The target is a DUF1878 family protein.

Target sequence: MDHLLTRIEKLEYHQTLLMKMIRSAGFEFDRLVITHNLGQPEVEEFLIMCEELNKEMLEQKAEKFIFYAPLFVQFKRRLTPKLDHREVIEACLKQRIFPELMDKLKRNIED

Starting minibinder sequence: SREAVERFEQVLERTAVIFRLIVAARRSASSSEDRERVRLVAEAFLIYFEEVLDVEAELRREFSS

Folding the sequences together gives this model.
């Protein structure tokens, strides 16, 4: 029964994402969340990780030390195995979730 | 439990609303970009809806045994 309540909670969360997507208020990342079956706690963990990496990136820019490769390594290592890091970075750029951070991470994918 | 059933009934009601909104968005989409966006929303809805049906089946099993 607790298993069913957890599944129902996830469905309720996905309903909010579908409504957001219909309204064009968010789309590409929300789609990945639904299609890869992520719950709200997993998304919150992801956003917290991104916030931490974003803070580190801003500190590096303020100190004029620019080493984005370690941020990329942390992103890949901490990202849920349910998601592909390449797809996540692109989806976040399109949905404007930490767009400067994601732009820097994307550069490490291509070279 | 009664809580799970009551919440799931609300999920079903909201699912029907979401479906109607997707249909309306599809009918009003005028650009190729809007039609593609709505198509992708519909695909996500179908994956979501499969989980709705699976949860419904599990609830029926618990109340029929």
């Amino acid at each position: 029964m607790d298993h069913l309540l957890t599944r129902i909670e996830k469905l309720e969360y996905h309903q909010t994402l579908l409504m957001k997507m219909i309204r064009s208020a968010g789309f590409e990342f929300d789609r990945l969340v639904i299609t890869h079956n992520l719950g709200q706690p997993e998304v919150e963990e992801f956003l917290i990780m991104c916030e931490e990496l974003n803070k580190e990136m801003l500190e590096q820019k303020a100190e004029k030390f620019i080493f984005y490769a370690p941020l990329f390594v942390q992103f890949k290592r901490r990202l849920t195995p349910k998601l592909d890091h390449r797809e996540v970075i692109e989806a976040c750029l399109k949905q404007r979730i930490f767009p400067e951070l994601m732009d820097k991470l994307k550069r490490n994918i291509e070279d | 439990s009664r809580e799970a059933v009551e919440r799931f009934e609300q999920v079903l009601e909201r699912t029907a609303v979401i479906f109607r909104l997707i249909v309306a968005a599809r009918r009003s989409a005028s650009s190729s970009e809007d039609r593609e966006r709505v198509r992708l929303v519909a695909e996500a809805f179908l994956i979501y809806f499969e989980e709705v049906l699976d949860v419904e089946a599990e609830l029926r099993r618990e109340f029929s045994s």

All structures and binding effects here are computed estimates that experiments would need to confirm.

## Mutant 1: I18Q

I18Q seems to leave predicted affinity intact, and the starting design remains the parent sequence. Ile18, in the binder's first helix, rests against the target's Gln15, Leu18 and Met19. Glutamine gives up Leu18 but hydrogen-bonds to the Gln15 backbone, which may offset the lost packing.

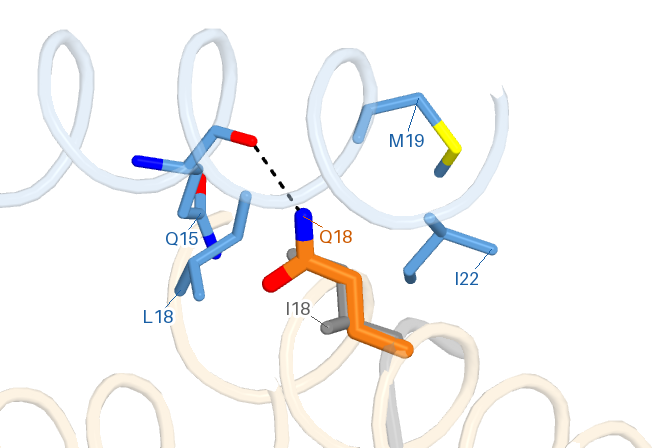
I18Q with the old side chain in gray, the new in orange, and target Gln15, Leu18, Met19 and Ile22 in blue. Here and below, any dashes link polar atoms that lie close in one sampled model; the text goes by what most predictions agree on, which may be fewer bonds.

## Mutant 2: R14V

With R14V, the binder is predicted to be about as tight as the parent sequence, which stays. Valine lies against the target's Gln15 as arginine did, suggesting that this first-helix position needs no positive charge.

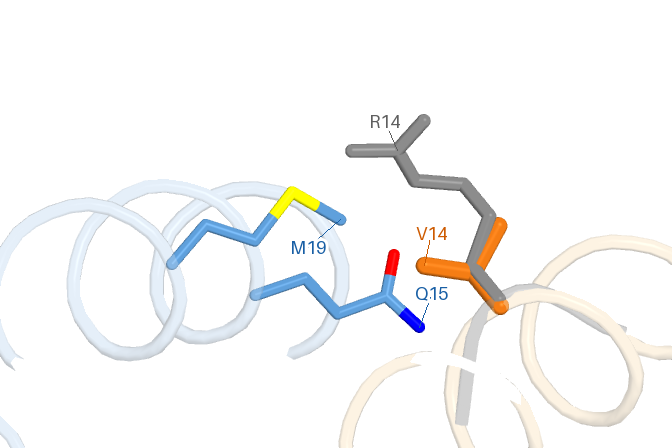
R14V beside target Gln15 and Met19.

## Mutant 3: S1L, R37V, E51D

Swapping in S1L, R37V and E51D is expected to weaken binding, so they are dropped. The binder's Leu1 still touches target Met1, and its Asp51 keeps the salt bridge to target Arg7. In the second helix, Val37 cannot make arginine's hydrogen bonds to the backbone of target Met21 and Ile22, though blame cannot be assigned to one mutation.

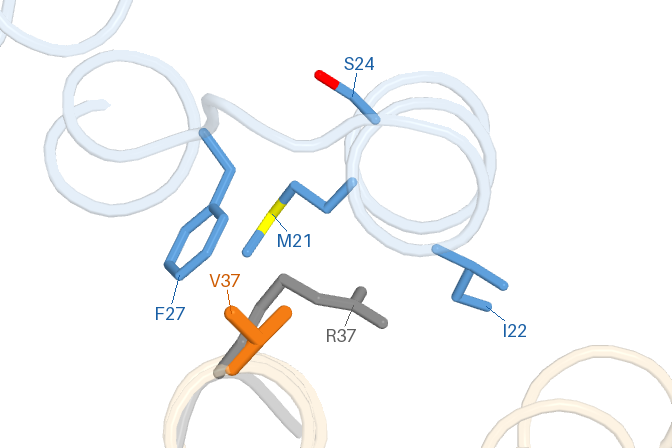
R37V beside target Met21, Ile22, Ser24 and Phe27.

## Mutant 4: L40E

Set against the parent sequence, L40E is about equal in computed binding and is not kept. Glutamate preserves the second helix's contact with target Phe27 while approaching target Glu28. Like charges repel, but any cost here appears small.

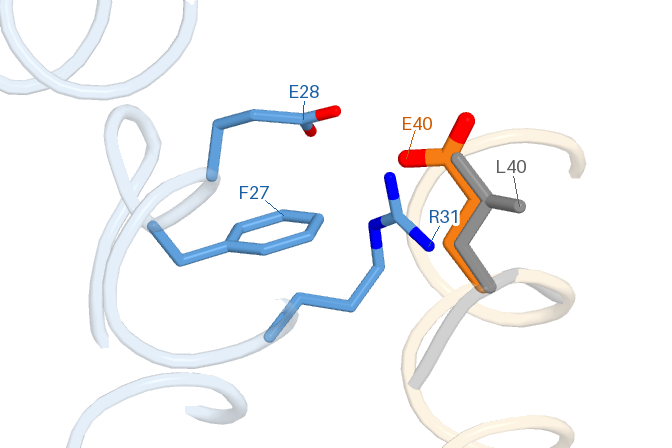
L40E beside target Phe27, Glu28 and Arg31.

## Mutant 5: I22F

I22F appears to leave modelled affinity unchanged, and the parent sequence stands. The binder's first-helix Ile22 sits against the target's own Ile22, which phenylalanine only grazes. This contact probably contributes little.

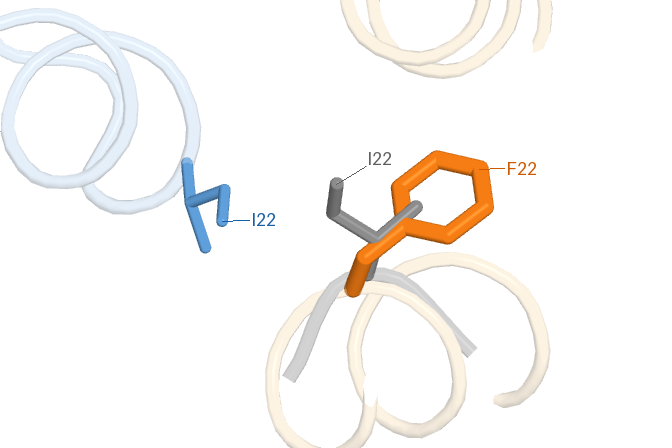
I22F beside target Ile22.

## Mutant 6: R37N

R37N yields a predicted tighter binder and enters the parent sequence. Asparagine stays against target Phe27 but loses arginine's hydrogen bonds to the target backbone. Farther along the second helix, Glu58 gains a salt bridge to target Arg7. The local contacts do not explain the improvement.

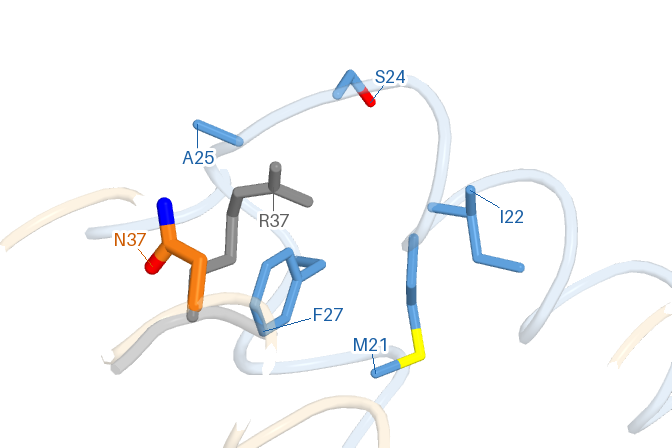
R37N beside target Met21, Ile22, Ser24, Ala25 and Phe27.

## Mutant 7: F8Y, I18F, Y48M

Introducing F8Y, I18F and Y48M is expected to leave a far weaker binder, and the set is discarded. In the parent sequence, Phe8 meets target Ile8, while Ile18 and the second helix's Tyr48 converge on target Gln15 and Leu18. Methionine cannot replace tyrosine's hydrogen bond to Gln15, but the mutant cannot be placed reliably on the target, so the cause stays uncertain.

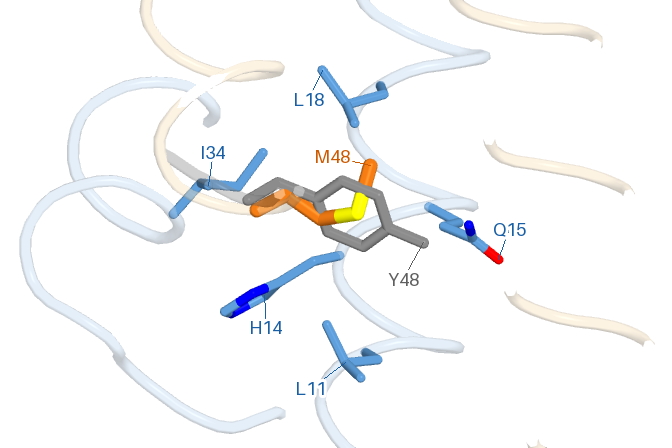
Y48M with target Leu11, His14, Gln15, Leu18 and Ile34.

## Mutant 8: A4V, S28E, Y48H

The mutant carrying A4V, S28E and Y48H shows superior computed binding and becomes the parent sequence. In the first helix, Ala4 only brushed target Leu5 and Ile8, whereas valine settles against Met1 and Ile8. Binder position 28 has no stable partner before or after. The binder's His48 loses target His14 but keeps the hydrogen bond to Gln15. Valine's fuller packing may help, although its effect is not isolated.

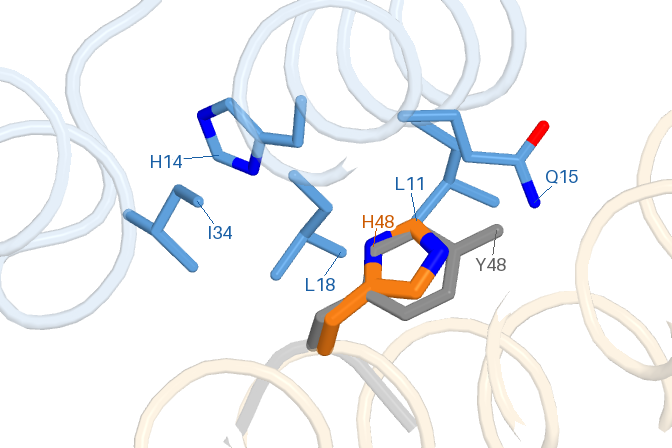
Y48H beside target Leu11, His14, Gln15, Leu18 and Ile34.

## Mutant 9: R14V, L21E, E58D

Together, R14V, L21E and E58D seem to enhance predicted affinity, and all are carried forward. Val14 trades arginine's polar bonds with target Glu12 and Gln15 for packing against Gln15. Glu21, also in the first helix, keeps target Ile22 but releases Met19. The shorter Asp58 leaves target Leu4 while still pairing with target Arg7. R14V alone was neutral earlier, so the gain may depend on its companions or the changed background.

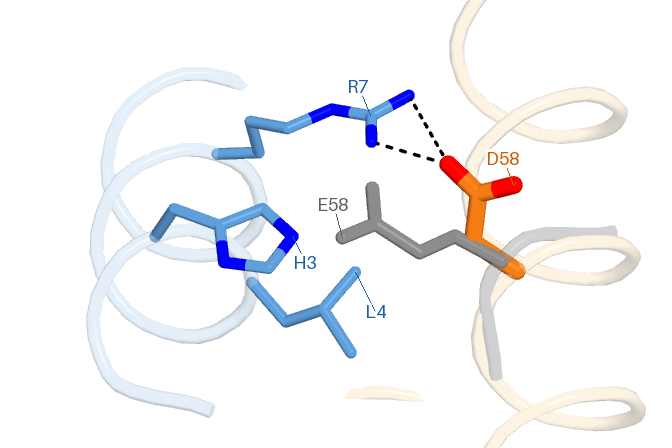
E58D beside target His3, Leu4 and Arg7.

## Mutant 10: V41T

With V41T, the binder is modelled as tighter, and the mutation joins the parent sequence. Val41, in the second helix, lay against target Met21 and Phe27. Threonine is similar in size, touches target Met21 and Ile22, and adds a hydroxyl that bonds to the Met21 backbone. The binder's Asn37 now bonds to that backbone too, and its Glu28 pairs with target Arg23. This polar network plausibly accounts for the gain.

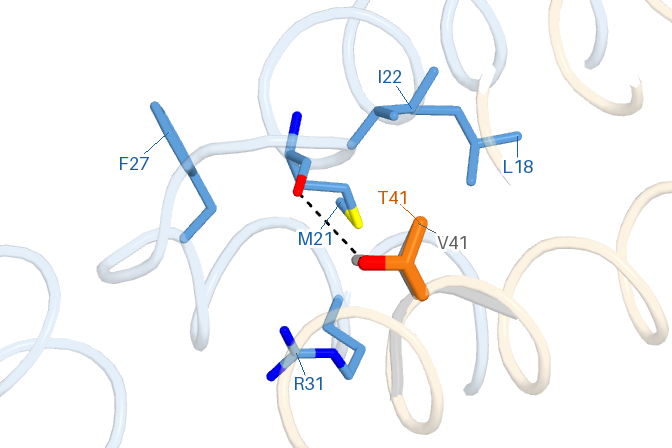
V41T beside target Leu18, Met21, Ile22, Phe27 and Arg31.

## Mutant 11: V14N

Swapping in V14N is predicted to weaken binding greatly, so valine stays. Asparagine replaces packing against target Gln15 with a hydrogen bond. Elsewhere, the binder's Glu21 and Glu28 lose their salt bridges to target Arg23, and its Asn37 lets go of the target backbone. Position 14 may need nonpolar surface, which valine or arginine's long stem can supply.

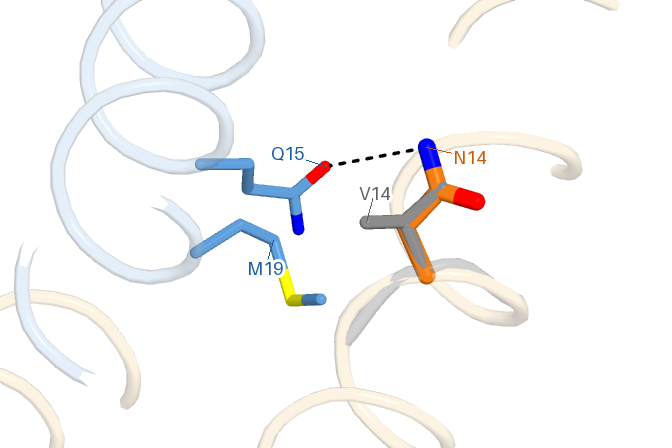
V14N beside target Gln15 and Met19.

## Mutant 12: R7K, F45R, E62W

Compared with the parent sequence, the R7K, F45R and E62W mutant is far inferior in computed binding and is dropped. The binder's Lys7 retains the salt bridge to target Glu12, and its position 62 shifts from target Leu4 to Met1. In the second helix, Arg45 brings a charged side chain against target Leu18, where phenylalanine was a natural hydrophobic match. That mismatch may contribute, as may the lost hydrogen bond from binder Thr41.

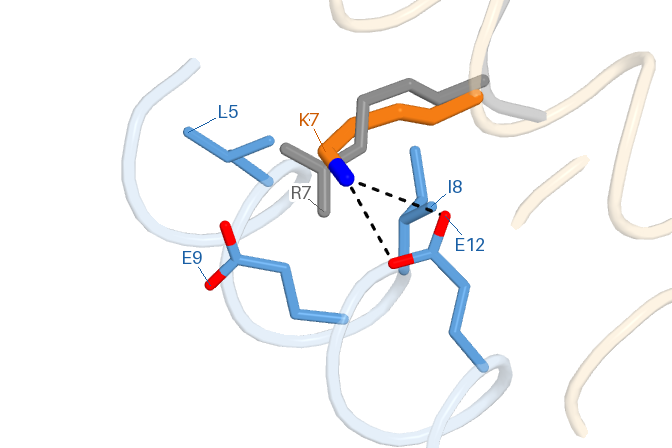
R7K beside target Leu5, Ile8, Glu9 and Glu12.

## Mutant 13: V11I, I18L, I47L

V11I, I18L and I47L seem to diminish predicted affinity sharply, and none is kept. The binder's Leu18 and Leu47 keep the partners the isoleucines had. Its Ile11 reaches beyond target Leu11 to Ile8 and Glu12, while binder Phe8 and Val55 lose touch with Ile8. Even conservative changes in shape may disturb a close fit, though the contacts hardly explain so large a loss.

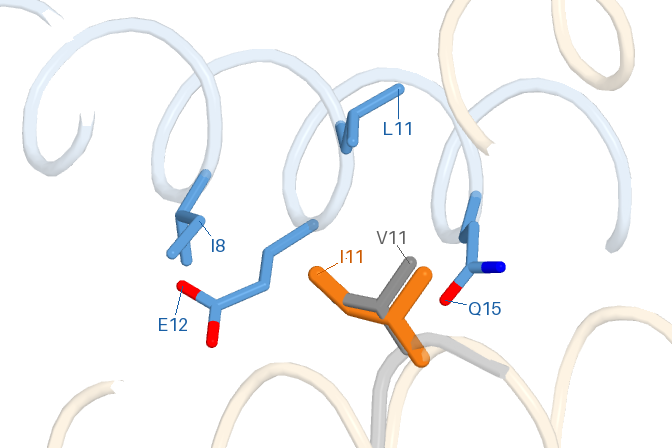
V11I beside target Ile8, Leu11, Glu12 and Gln15.

## Mutant 14: R7H, L40Y, H48F

R7H, L40Y and H48F give a binder predicted to be much looser than the parent sequence, which is retained. The binder's His7 offers target Glu12 a hydrogen bond in place of a salt bridge, and its Tyr40 meets target Arg31 as leucine did. Phe48 reaches target His14 but cannot hydrogen-bond to Gln15. Either polar loss could matter.

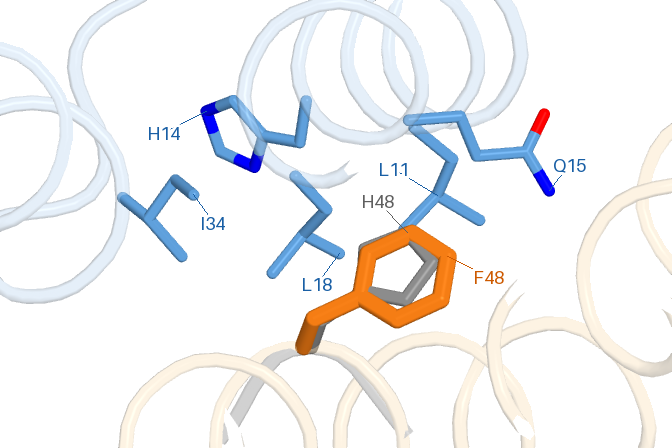
H48F beside target Leu11, His14, Gln15, Leu18 and Ile34.

## Mutant 15: V14L, I18Q, V52W

Introducing V14L, I18Q and V52W is expected to leave a much weaker binder, so the parent sequence stands. The binder's Leu14 and second-helix Trp52 keep their respective target partners, Gln15 and Leu11, while Gln18 again exchanges target Leu18 for a backbone hydrogen bond. The salt bridges to target Arg23 disappear. Since I18Q alone was tolerated in the starting design, added bulk is a reasonable suspect.

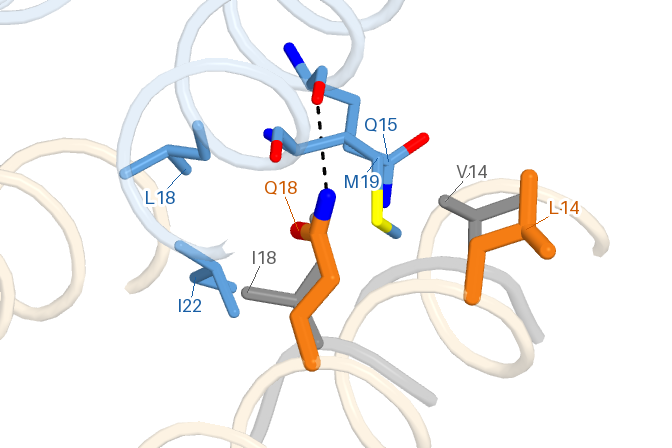
I18Q and V14L beside target Gln15, Leu18, Met19 and Ile22.

## Mutant 16: V11T, I18L, E21A

Set against the parent sequence, the V11T, I18L and E21A mutant has far inferior modelled binding and is discarded. The binder's Thr11 and Leu18 preserve the earlier contacts, though threonine brings polarity beside target Leu11. Ala21 cannot pair with target Arg23, and binder Glu28 loses that partner too. Hydrogen bonds from Asn37 and Thr41 to the target backbone also vanish, so a disrupted polar network may be responsible.

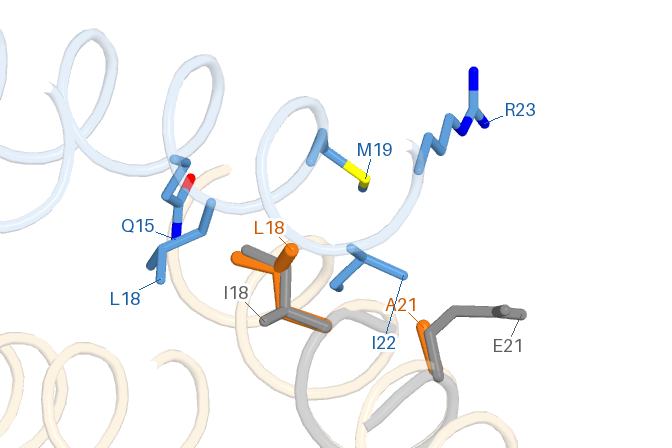
I18L and E21A beside target Gln15, Leu18, Met19, Ile22 and Arg23.

## What the predictions favor

The best design is mutant 10, which carries A4V, R14V, L21E, S28E, R37N, V41T, Y48H and E58D. It is predicted to bind far better than the starting design, with a confidently modelled interface.

Final sequence: SREVVERFEQVLEVTAVIFREIVAARREASSSEDRENVRLTAEAFLIHFEEVLDVEADLRREFSS

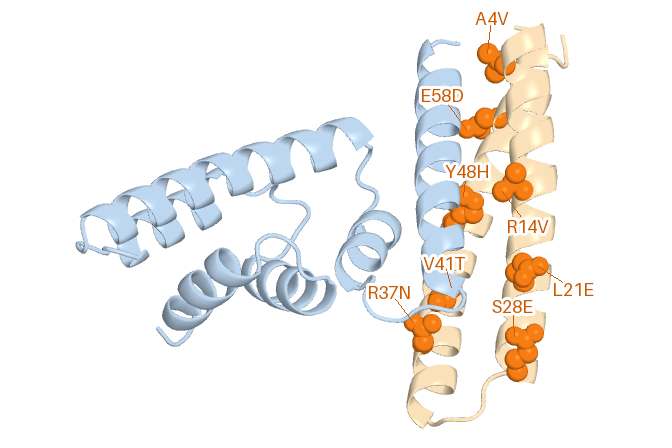
The final complex, with the target in pale blue, the binder in pale orange and the mutated side chains as orange spheres.

The predictions favor a closely fitted hydrophobic core, with binder Phe8, Val11, Ile18, Phe45, Val52 and Val55 covering target Ile8, Leu11, Leu18 and Met19. Around target Gln15, they favor valine over asparagine at binder position 14, and a ring able to hydrogen-bond, such as histidine, at 48.

Polar contacts frame this core. The best-supported choices, each tested alone, are asparagine at binder position 37 and threonine at 41, which both end up bonded to the backbone of target Met21. Charges are complementary: binder Arg7 faces target Glu12, acidic residues at 51 and 58 face target Arg7, and glutamates at 21 and 28 face target Arg23.

Binder positions 22 and 40 tolerate the single mutations tried. Combined mutants suggest, less certainly, avoiding bulkier or differently branched core residues, a charge at 45, and the removal of polar groups at 21 or 48.